Student: The surface to be covered is a patch of helices and neighbouring loops on a cyclin-like domain-containing protein from bony vertebrates.

The target: MKENKENSSPSVSLANLDHTKPCWYWDKKDLAHTPSQLEGLDPATEARYRREGARFIFDVGTRLGLHYDTLATGIIYFHRFYMFHSFKQFPRYVTGACCLFLAGKVEETPKKCKDIIKTARSLLNDVQFGQFGDDPKVNSDMLKIL

The starting binder: SKLEEILELAKKGDEMNTVNFFAVHFLAARVKNKEIREEILEDLLDKLEKIDKEKENGDIDQEEMNDKFEDAFDEAIDELLKEIKKQ

Predicted structure:
Amino acid sequence: MKENKENSSPSVSLANLDHTKPCWYWDKKDLAHTPSQLEGLDPATEARYRREGARFIFDVGTRLGLHYDTLATGIIYFHRFYMFHSFKQFPRYVTGACCLFLAGKVEETPKKCKDIIKTARSLLNDVQFGQFGDDPKVNSDMLKIL
Amino acid sequence: SKLEEILELAKKGDEMNTVNFFAVHFLAARVKNKEIREEILEDLLDKLEKIDKEKENGDIDQEEMNDKFEDAFDEAIDELLKEIKKQ
């Protein structure tokens, strides 16, 4: 009871990894100079966006029955992506869906893109889901993450 | 570039083509063999152009176009992953 109630995100604390940590093994000074903050996003908002994106990946993946390894991979991709890109340029829910999709392919537990999007629609309000109607970006910096 | 042409065609589809293009973009960067990467992207582009032409000709409707786009992207994504696993 007390351990579960004290966790800010029960799914993260149950995964044996601290998925609330903004980047895997990044130190605090790296987190103070992210692309998002250099573009003027305040640190508290970035931290919130990172938690929301990680929670979204976990919630979508759980509803789809994806294995823990796939969820962890997707969340790691998400945090790593935003060490090189800004939340102002790449909306968190589109990126989260992409990270989960790629993680499924990589971990050989694939889900159809349409199934991920259907699940996202059930979890997001109309404004949040509107991110999926925006034009995708082509950016040479994205090519360096994977 | 082929990626920019693929993007312009993907915009004619639905919301899942945002995710599909993102996936192709990410995986293509990881394929080290440039000739194989470009071949896979060219094959995807040719399929999307053919499907777009079918839509313009009235042979298929928007939902059928969206389904065909998804199949083309999924095939390209699987081919890119196969090449990455060989590396």

Tutor: Every structure and outcome here comes from prediction, with no binding measured. Changed residues are the binder's, and their partners are the target's. Each mutant is compared with the parent sequence, the best so far.

Student: What about K11S+H25V+A29Y? The starting binder has no reliable placement, so the old contacts are unknown.

Tutor: It ranks lower. The mutant has no reliable placement either, leaving no contacts to explain why.

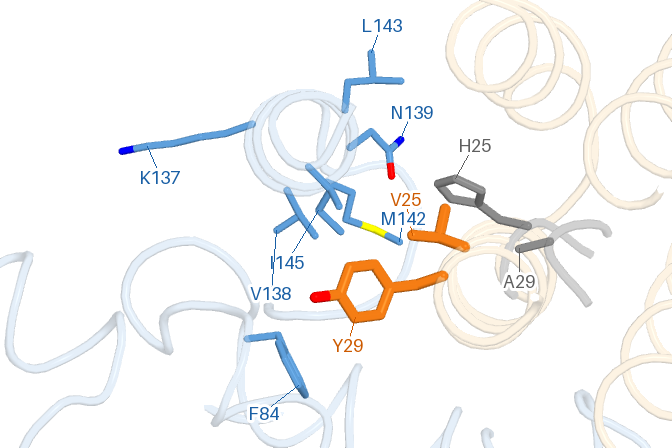
H25V and A29Y near target Val138, Met142 and Leu143, with old side chains gray, new ones orange and target residues blue. The close-ups each come from a single predicted structure, whose polar contacts are dashed; only those that persist from model to model count as bonds in the text.

Student: And E70D, in helix 4, from the same unplaced start?

Tutor: It ranks far higher and becomes the parent sequence. The binder now docks, with Asp70 grazing Lys112 and Cys113, though such light contact hardly explains the gain.

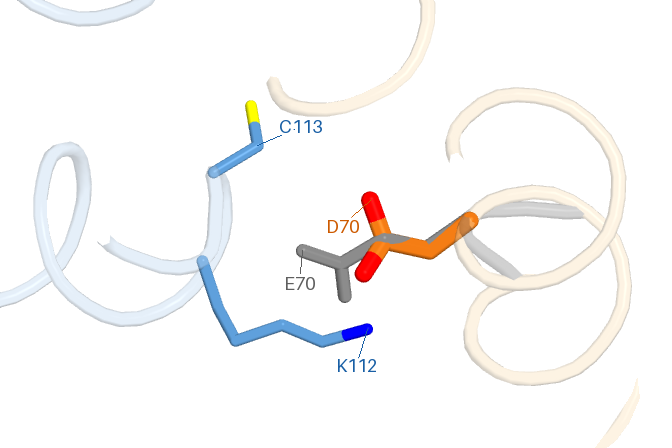
E70D beside target Lys112 and Cys113.

Student: E4Y+F22L+I77K? Glu4 touches Leu143, Phe22 rests on Phe81, Cys98 and Met142, and Ile77 meets Phe101 and Lys105.

Tutor: This ranks far worse, and the docking becomes uncertain. A lysine beside target Lys105 may be repelled, but any of the three could be responsible.

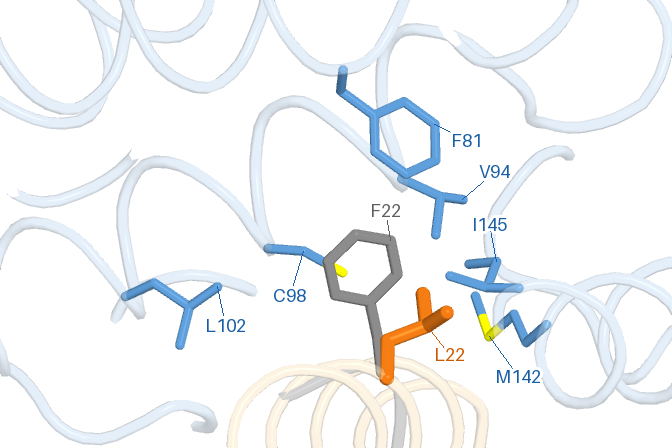
F22L near target Phe81, Cys98 and Met142.

Student: What if only that isoleucine against Phe101 and Lys105 changes, with I77F?

Tutor: The change is predicted to be strongly deleterious. No dependable arrangement remains, which suggests an aromatic ring is too bulky here.

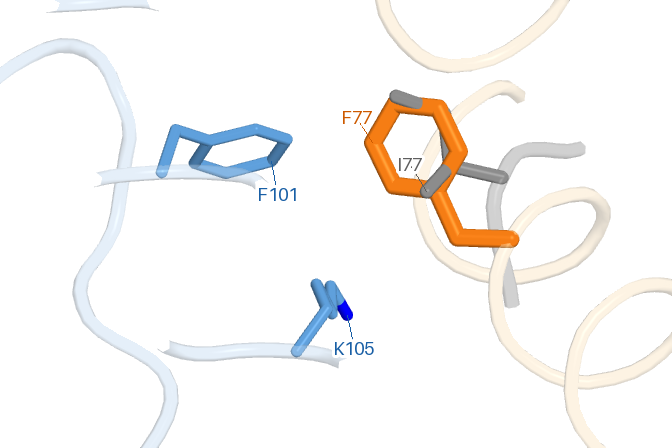
I77F by target Phe101 and Lys105.

Student: L3I+V19A+N20E? Leu3 touches Leu146, Val19 sits against Cys98, Phe101 and Cys113, and Asn20 meets Cys113.

Tutor: It underperforms badly in silico, without a settled placement. Shrinking Val19 and adding charge next door could both weaken a hydrophobic contact.

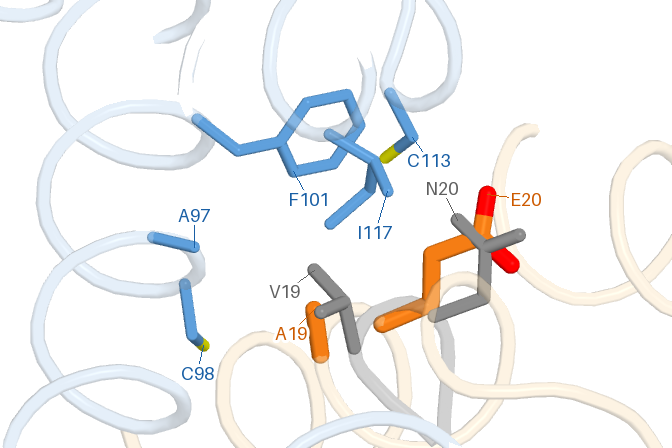
V19A and N20E near target Cys98, Phe101 and Cys113.

Student: K32H+D67G? Lys32, in a loop, has no lasting partner, while Asp67 forms a salt bridge with Lys114.

Tutor: That ranks worse. Neither new residue holds the target, and binder His25 loses its hydrogen bond to the Leu146 backbone. The missing salt bridge is a likely cost, and glycine may also loosen helix 4.

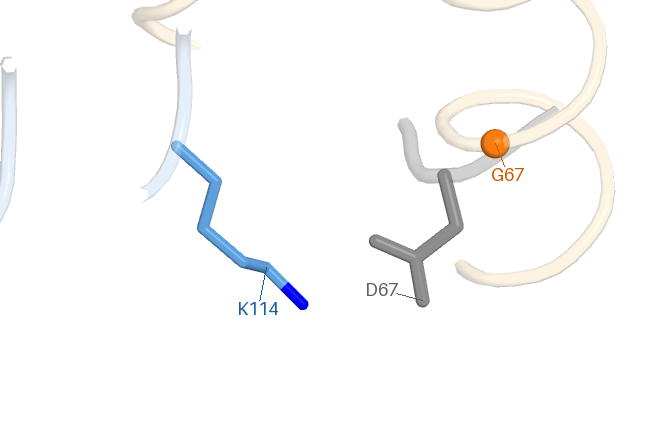
D67G opposite target Lys114.

Student: G13H+D67E also alters that bridge, along with a loop glycine that skims Asp134.

Tutor: It ranks far lower, with no trustworthy docking. Glutamate keeps the charge, so perhaps its length matters, or the loop needs glycine's flexibility.

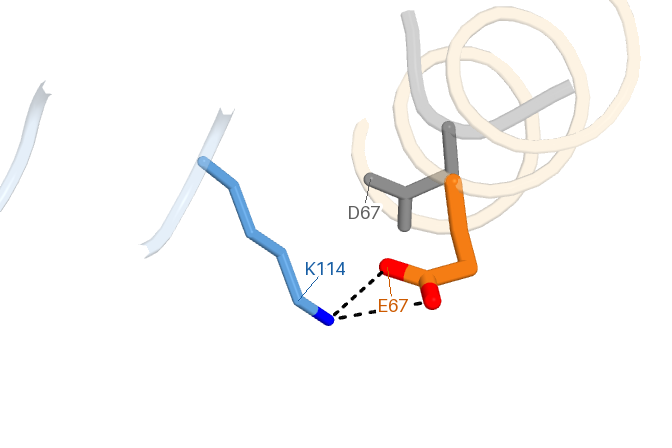
D67E near target Lys114.

Student: M16Q+H25Q, in helix 2? Met16 lies against Cys113 and Lys114. His25 touches Ile145 and Leu146 and hydrogen-bonds to the backbone of Met142 and Leu146.

Tutor: This outperforms by a wide margin in silico and is carried forward. Gln16 keeps the same partners, while Gln25 bonds to the backbone of Lys137 and Asn139 and touches Val138, Met142 and Leu143. The binder shifts, bringing helix 1 onto target Asp135 to Lys137. Glutamine's amide plausibly suits that exposed loop backbone, though neither change is isolated.

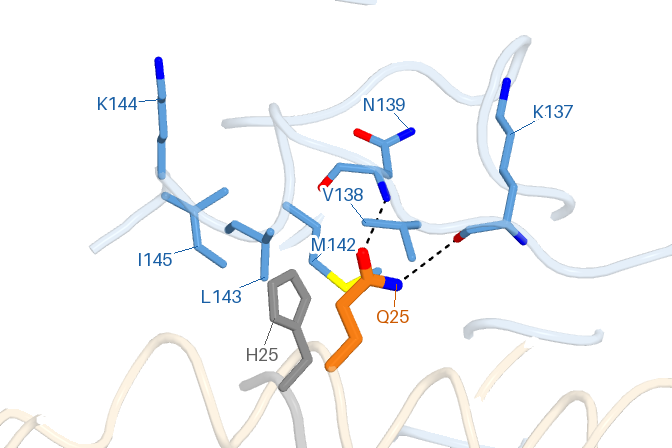
H25Q by target Lys137, Asn139 and Met142.

Student: R30E? Arg30 leans on Leu146.

Tutor: The mutant ranks lower. Glu30 finds no steady partner, and binder Ala29 leaves Leu143. Arginine's longer chain may help cover this edge.

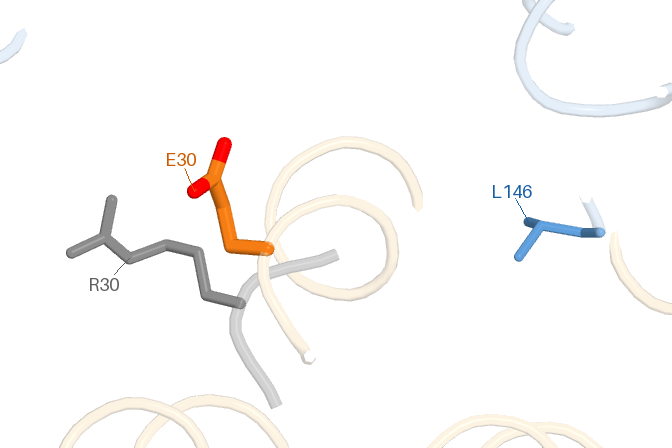
R30E near target Leu146.

Student: N20L+F26I+D70E? Asn20 touches Cys113, Phe26 meets Phe81 and Met142, and Asp70 just reaches Cys113.

Tutor: It ranks higher, and all three stay. Leu20 adds Phe101, probably suiting that nonpolar surface, while Ile26 keeps only Met142. The restored Glu70 touches Lys112 and hydrogen-bonds to the backbone of Cys113 and Lys114, so the earlier advantage of aspartate may depend on context.

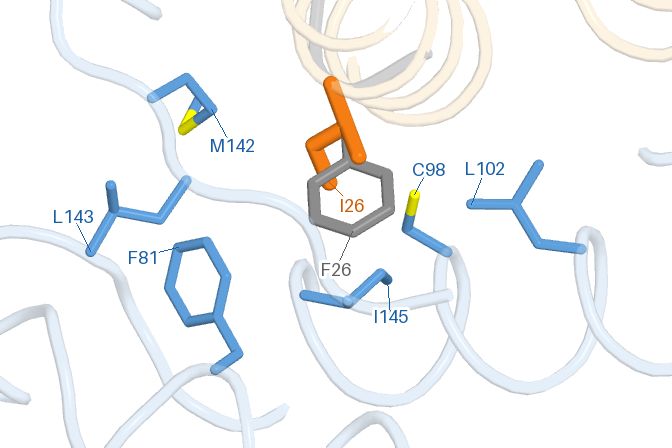
F26I near target Phe81, Leu102 and Met142.

Student: E4T? Glu4 now rests against Val138.

Tutor: It is predicted to be deleterious. Thr4 only brushes Val138, and binder Leu3 moves from there to Leu143. Threonine may be too short, and it favors helices less.

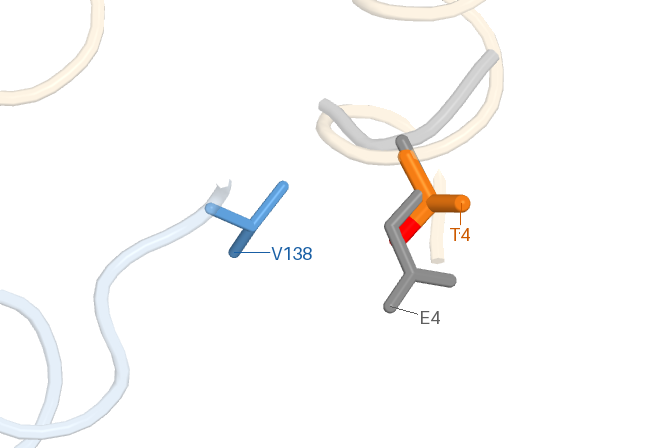
E4T beside target Val138.

Student: K11F+F22L+I77K? Lys11 touches Asp135, Phe22 nestles among Phe81, Phe90, Thr95, Cys98 and Met142, and Ile77 meets Phe101.

Tutor: This ranks much worse. The binder docks differently: Phe11 lands on Leu102 and Val106, Leu22 slides toward Cys99 and Leu102, and Lys77 hydrogen-bonds to His85. Exchanging charged and hydrophobic side chains may favor another face.

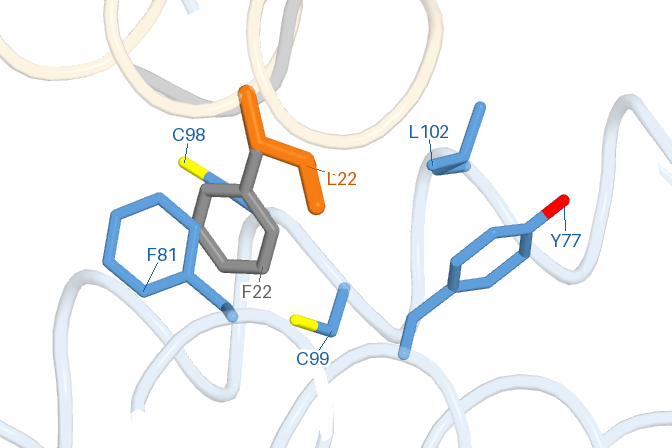
F22L near target Phe81, Cys98 and Leu102.

Student: N17M? Asn17 has no regular contact with the target.

Tutor: It is predicted to be neutral, so the parent sequence stands. Met17 makes no steady contact either, which probably explains the indifference.

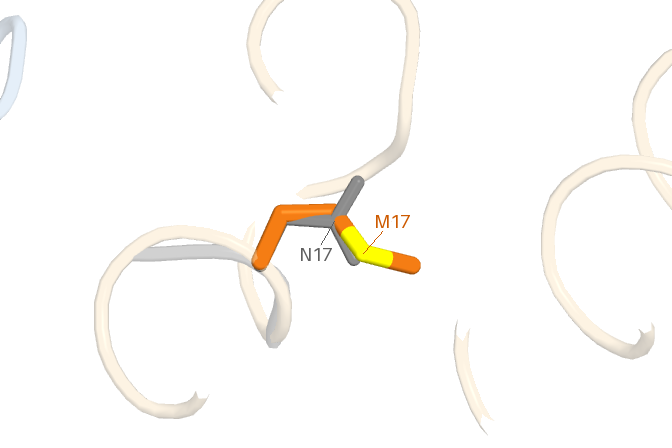
N17M, with no target residue close enough to draw.

Student: T18P+F22L+I77V? Thr18 touches Val94 and hydrogen-bonds to the Phe132 backbone. Phe22 still fills its pocket, and Ile77 touches Phe101.

Tutor: The mutant ranks better and becomes the parent sequence. Pro18 meets Pro136, Leu22 keeps all the pocket contacts except Met142, and Val77 touches Phe101 and Lys105. Binder Ala23 and Ile26 gain Phe101 and Leu102 respectively, so smaller side chains may let helix 2 settle closer. Leu22 is evidently tolerated, which casts suspicion on its companions in the earlier mutants.

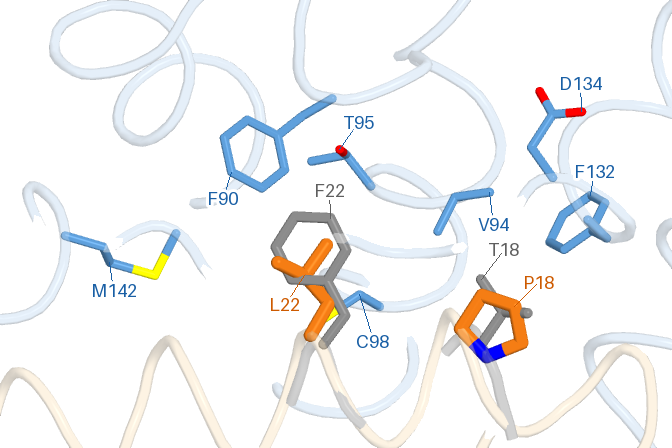
F22L and T18P near target Phe90, Val94, Cys98 and Phe132.

Student: L7E+R30F+L81D? Leu7 covers Pro136, Lys137 and Val138, Arg30 now grazes Leu146, and Leu81 lies along Lys105.

Tutor: It underperforms in silico. Glu7 and Phe30 keep the same neighbours, while Asp81 only skims Lys105 and Val106. Replacing two leucines with acids probably sacrifices hydrophobic contact, despite the nearby lysines.

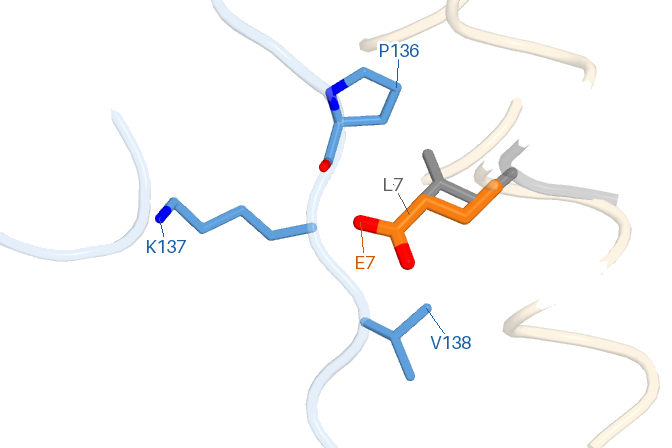
L7E against target Pro136, Lys137 and Val138.

Student: L7W+F21V+A23Y? Leu7 covers that same loop, Phe21 touches Val138, and Ala23 faces Phe101 and Leu102.

Tutor: It ranks far lower, and the placement becomes unreliable. Tyrosine may not fit where alanine sat, although the other changes could also disturb the loop contacts.

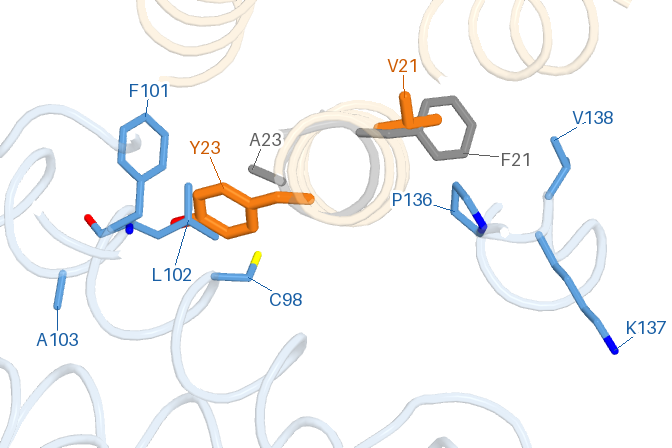
A23Y and F21V near target Phe101, Leu102 and Val138.

Student: And A23M alone, at that contact with Phe101 and Leu102?

Tutor: This ranks worse. Met23 adds Cys98, but binder Leu20 loses Phe101 and Ile26 loses Leu102. The larger side chain seems to prop its neighbours off the surface.

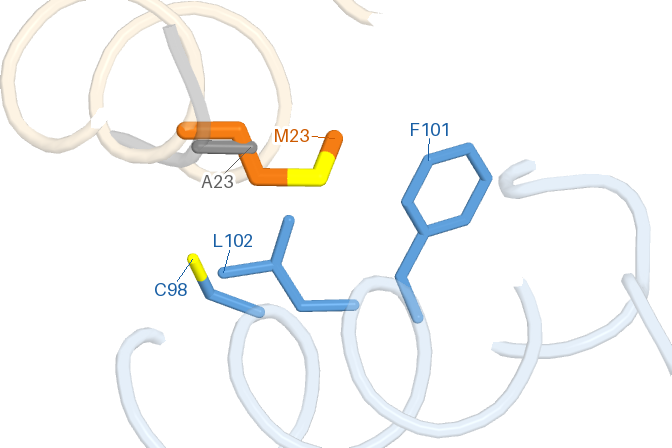
A23M by target Cys98, Phe101 and Leu102.

Student: E15G+Q16R+Q25R? Glu15 pairs with Arg121 and touches Phe129 and Phe132. Gln16 meets Cys113 and bonds to the Lys114 backbone, and Gln25 bonds to the backbone of Lys137 and Asn139.

Tutor: It ranks about the same and is not kept. The binder shifts and those polar links vanish: Gly15 brushes Ile117 and Phe132, Arg16 adds Ile117 but nears the like-charged Lys114, and Arg25 moves to Leu146. The contacts don't explain why this costs so little.

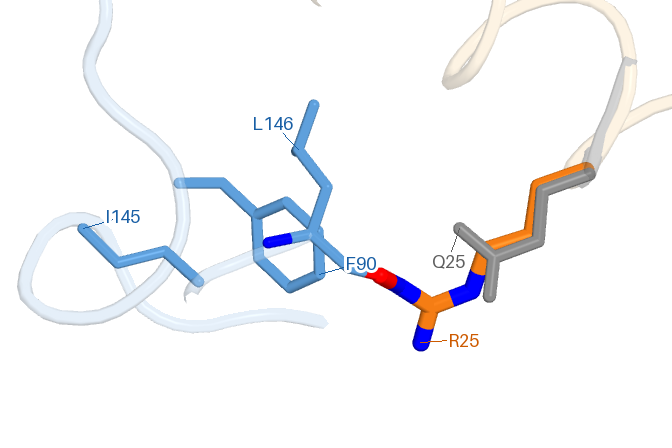
Q25R near target Ile145 and Leu146.

Student: L22H+V77Y? Leu22 sits among Phe81, Phe90, Thr95 and Cys98, and Val77 against Phe101 and Lys105.

Tutor: The pair is predicted to be highly deleterious. Both keep their partners, and His22 adds Val94 and a hydrogen bond to Thr95, but binder Leu20 loses Phe101 and Glu70 its bond to Lys114. Burying polar histidine may be costly, and tyrosine probably crowds position 77 as phenylalanine seemed to.

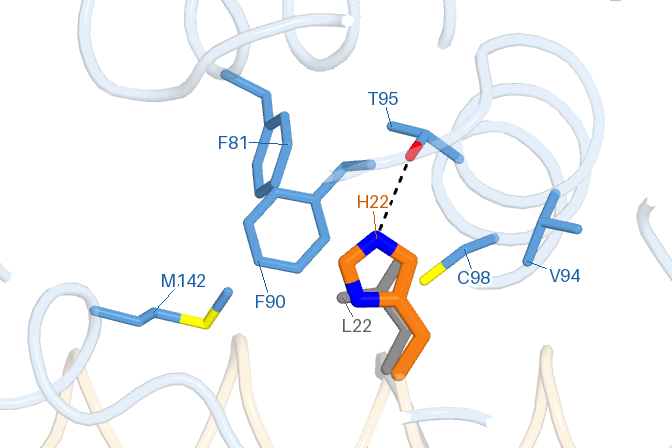
L22H among target Phe81, Phe90, Thr95 and Cys98.

Student: Which design is best overall?

Tutor: The one carrying M16Q+T18P+N20L+F22L+H25Q+F26I+I77V. It ranks far above the start, with a confidently predicted interface.

Its sequence: SKLEEILELAKKGDEQNPVLFLAVQILAARVKNKEIREEILEDLLDKLEKIDKEKENGDIDQEEMNDKFEDAFDEAVDELLKEIKKQ

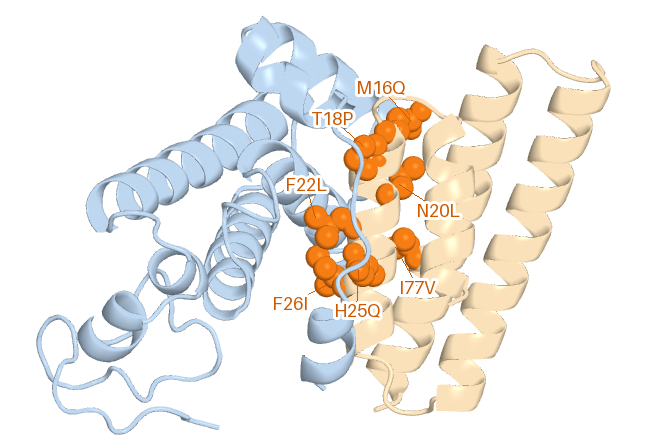
The whole final complex, with the target pale blue, the binder pale orange and side chains that differ from the start as orange spheres.

Student: So what does this target want?

Tutor: The predictions favor a hydrophobic face on helix 2, with binder Val19, Leu20, Leu22, Ile26 and a small Ala23 covering target Phe81, Cys98, Phe101 and Leu102. Position 77 does best with a compact, branched side chain against Phe101.

Around that core, helix 4 presents acids to lysines: binder Asp67 to target Lys114, Asp71 to Lys112, and Asp74 and Asp78 to Lys105, although only Asp67 is varied among these. Binder Glu4 and Leu7 cover the loop around target Val138. Gln16, Gln25 and Glu70 bond to target backbone, though the glutamines appear replaceable.

The predictions disfavor bulk at 23, aromatic rings at 77, threonine at 4 and glutamate at 30. Less certainly, since these come with other changes, they argue against lysine at 77, histidine at 22, acids at 7, 20 and 81, and replacing Asp67.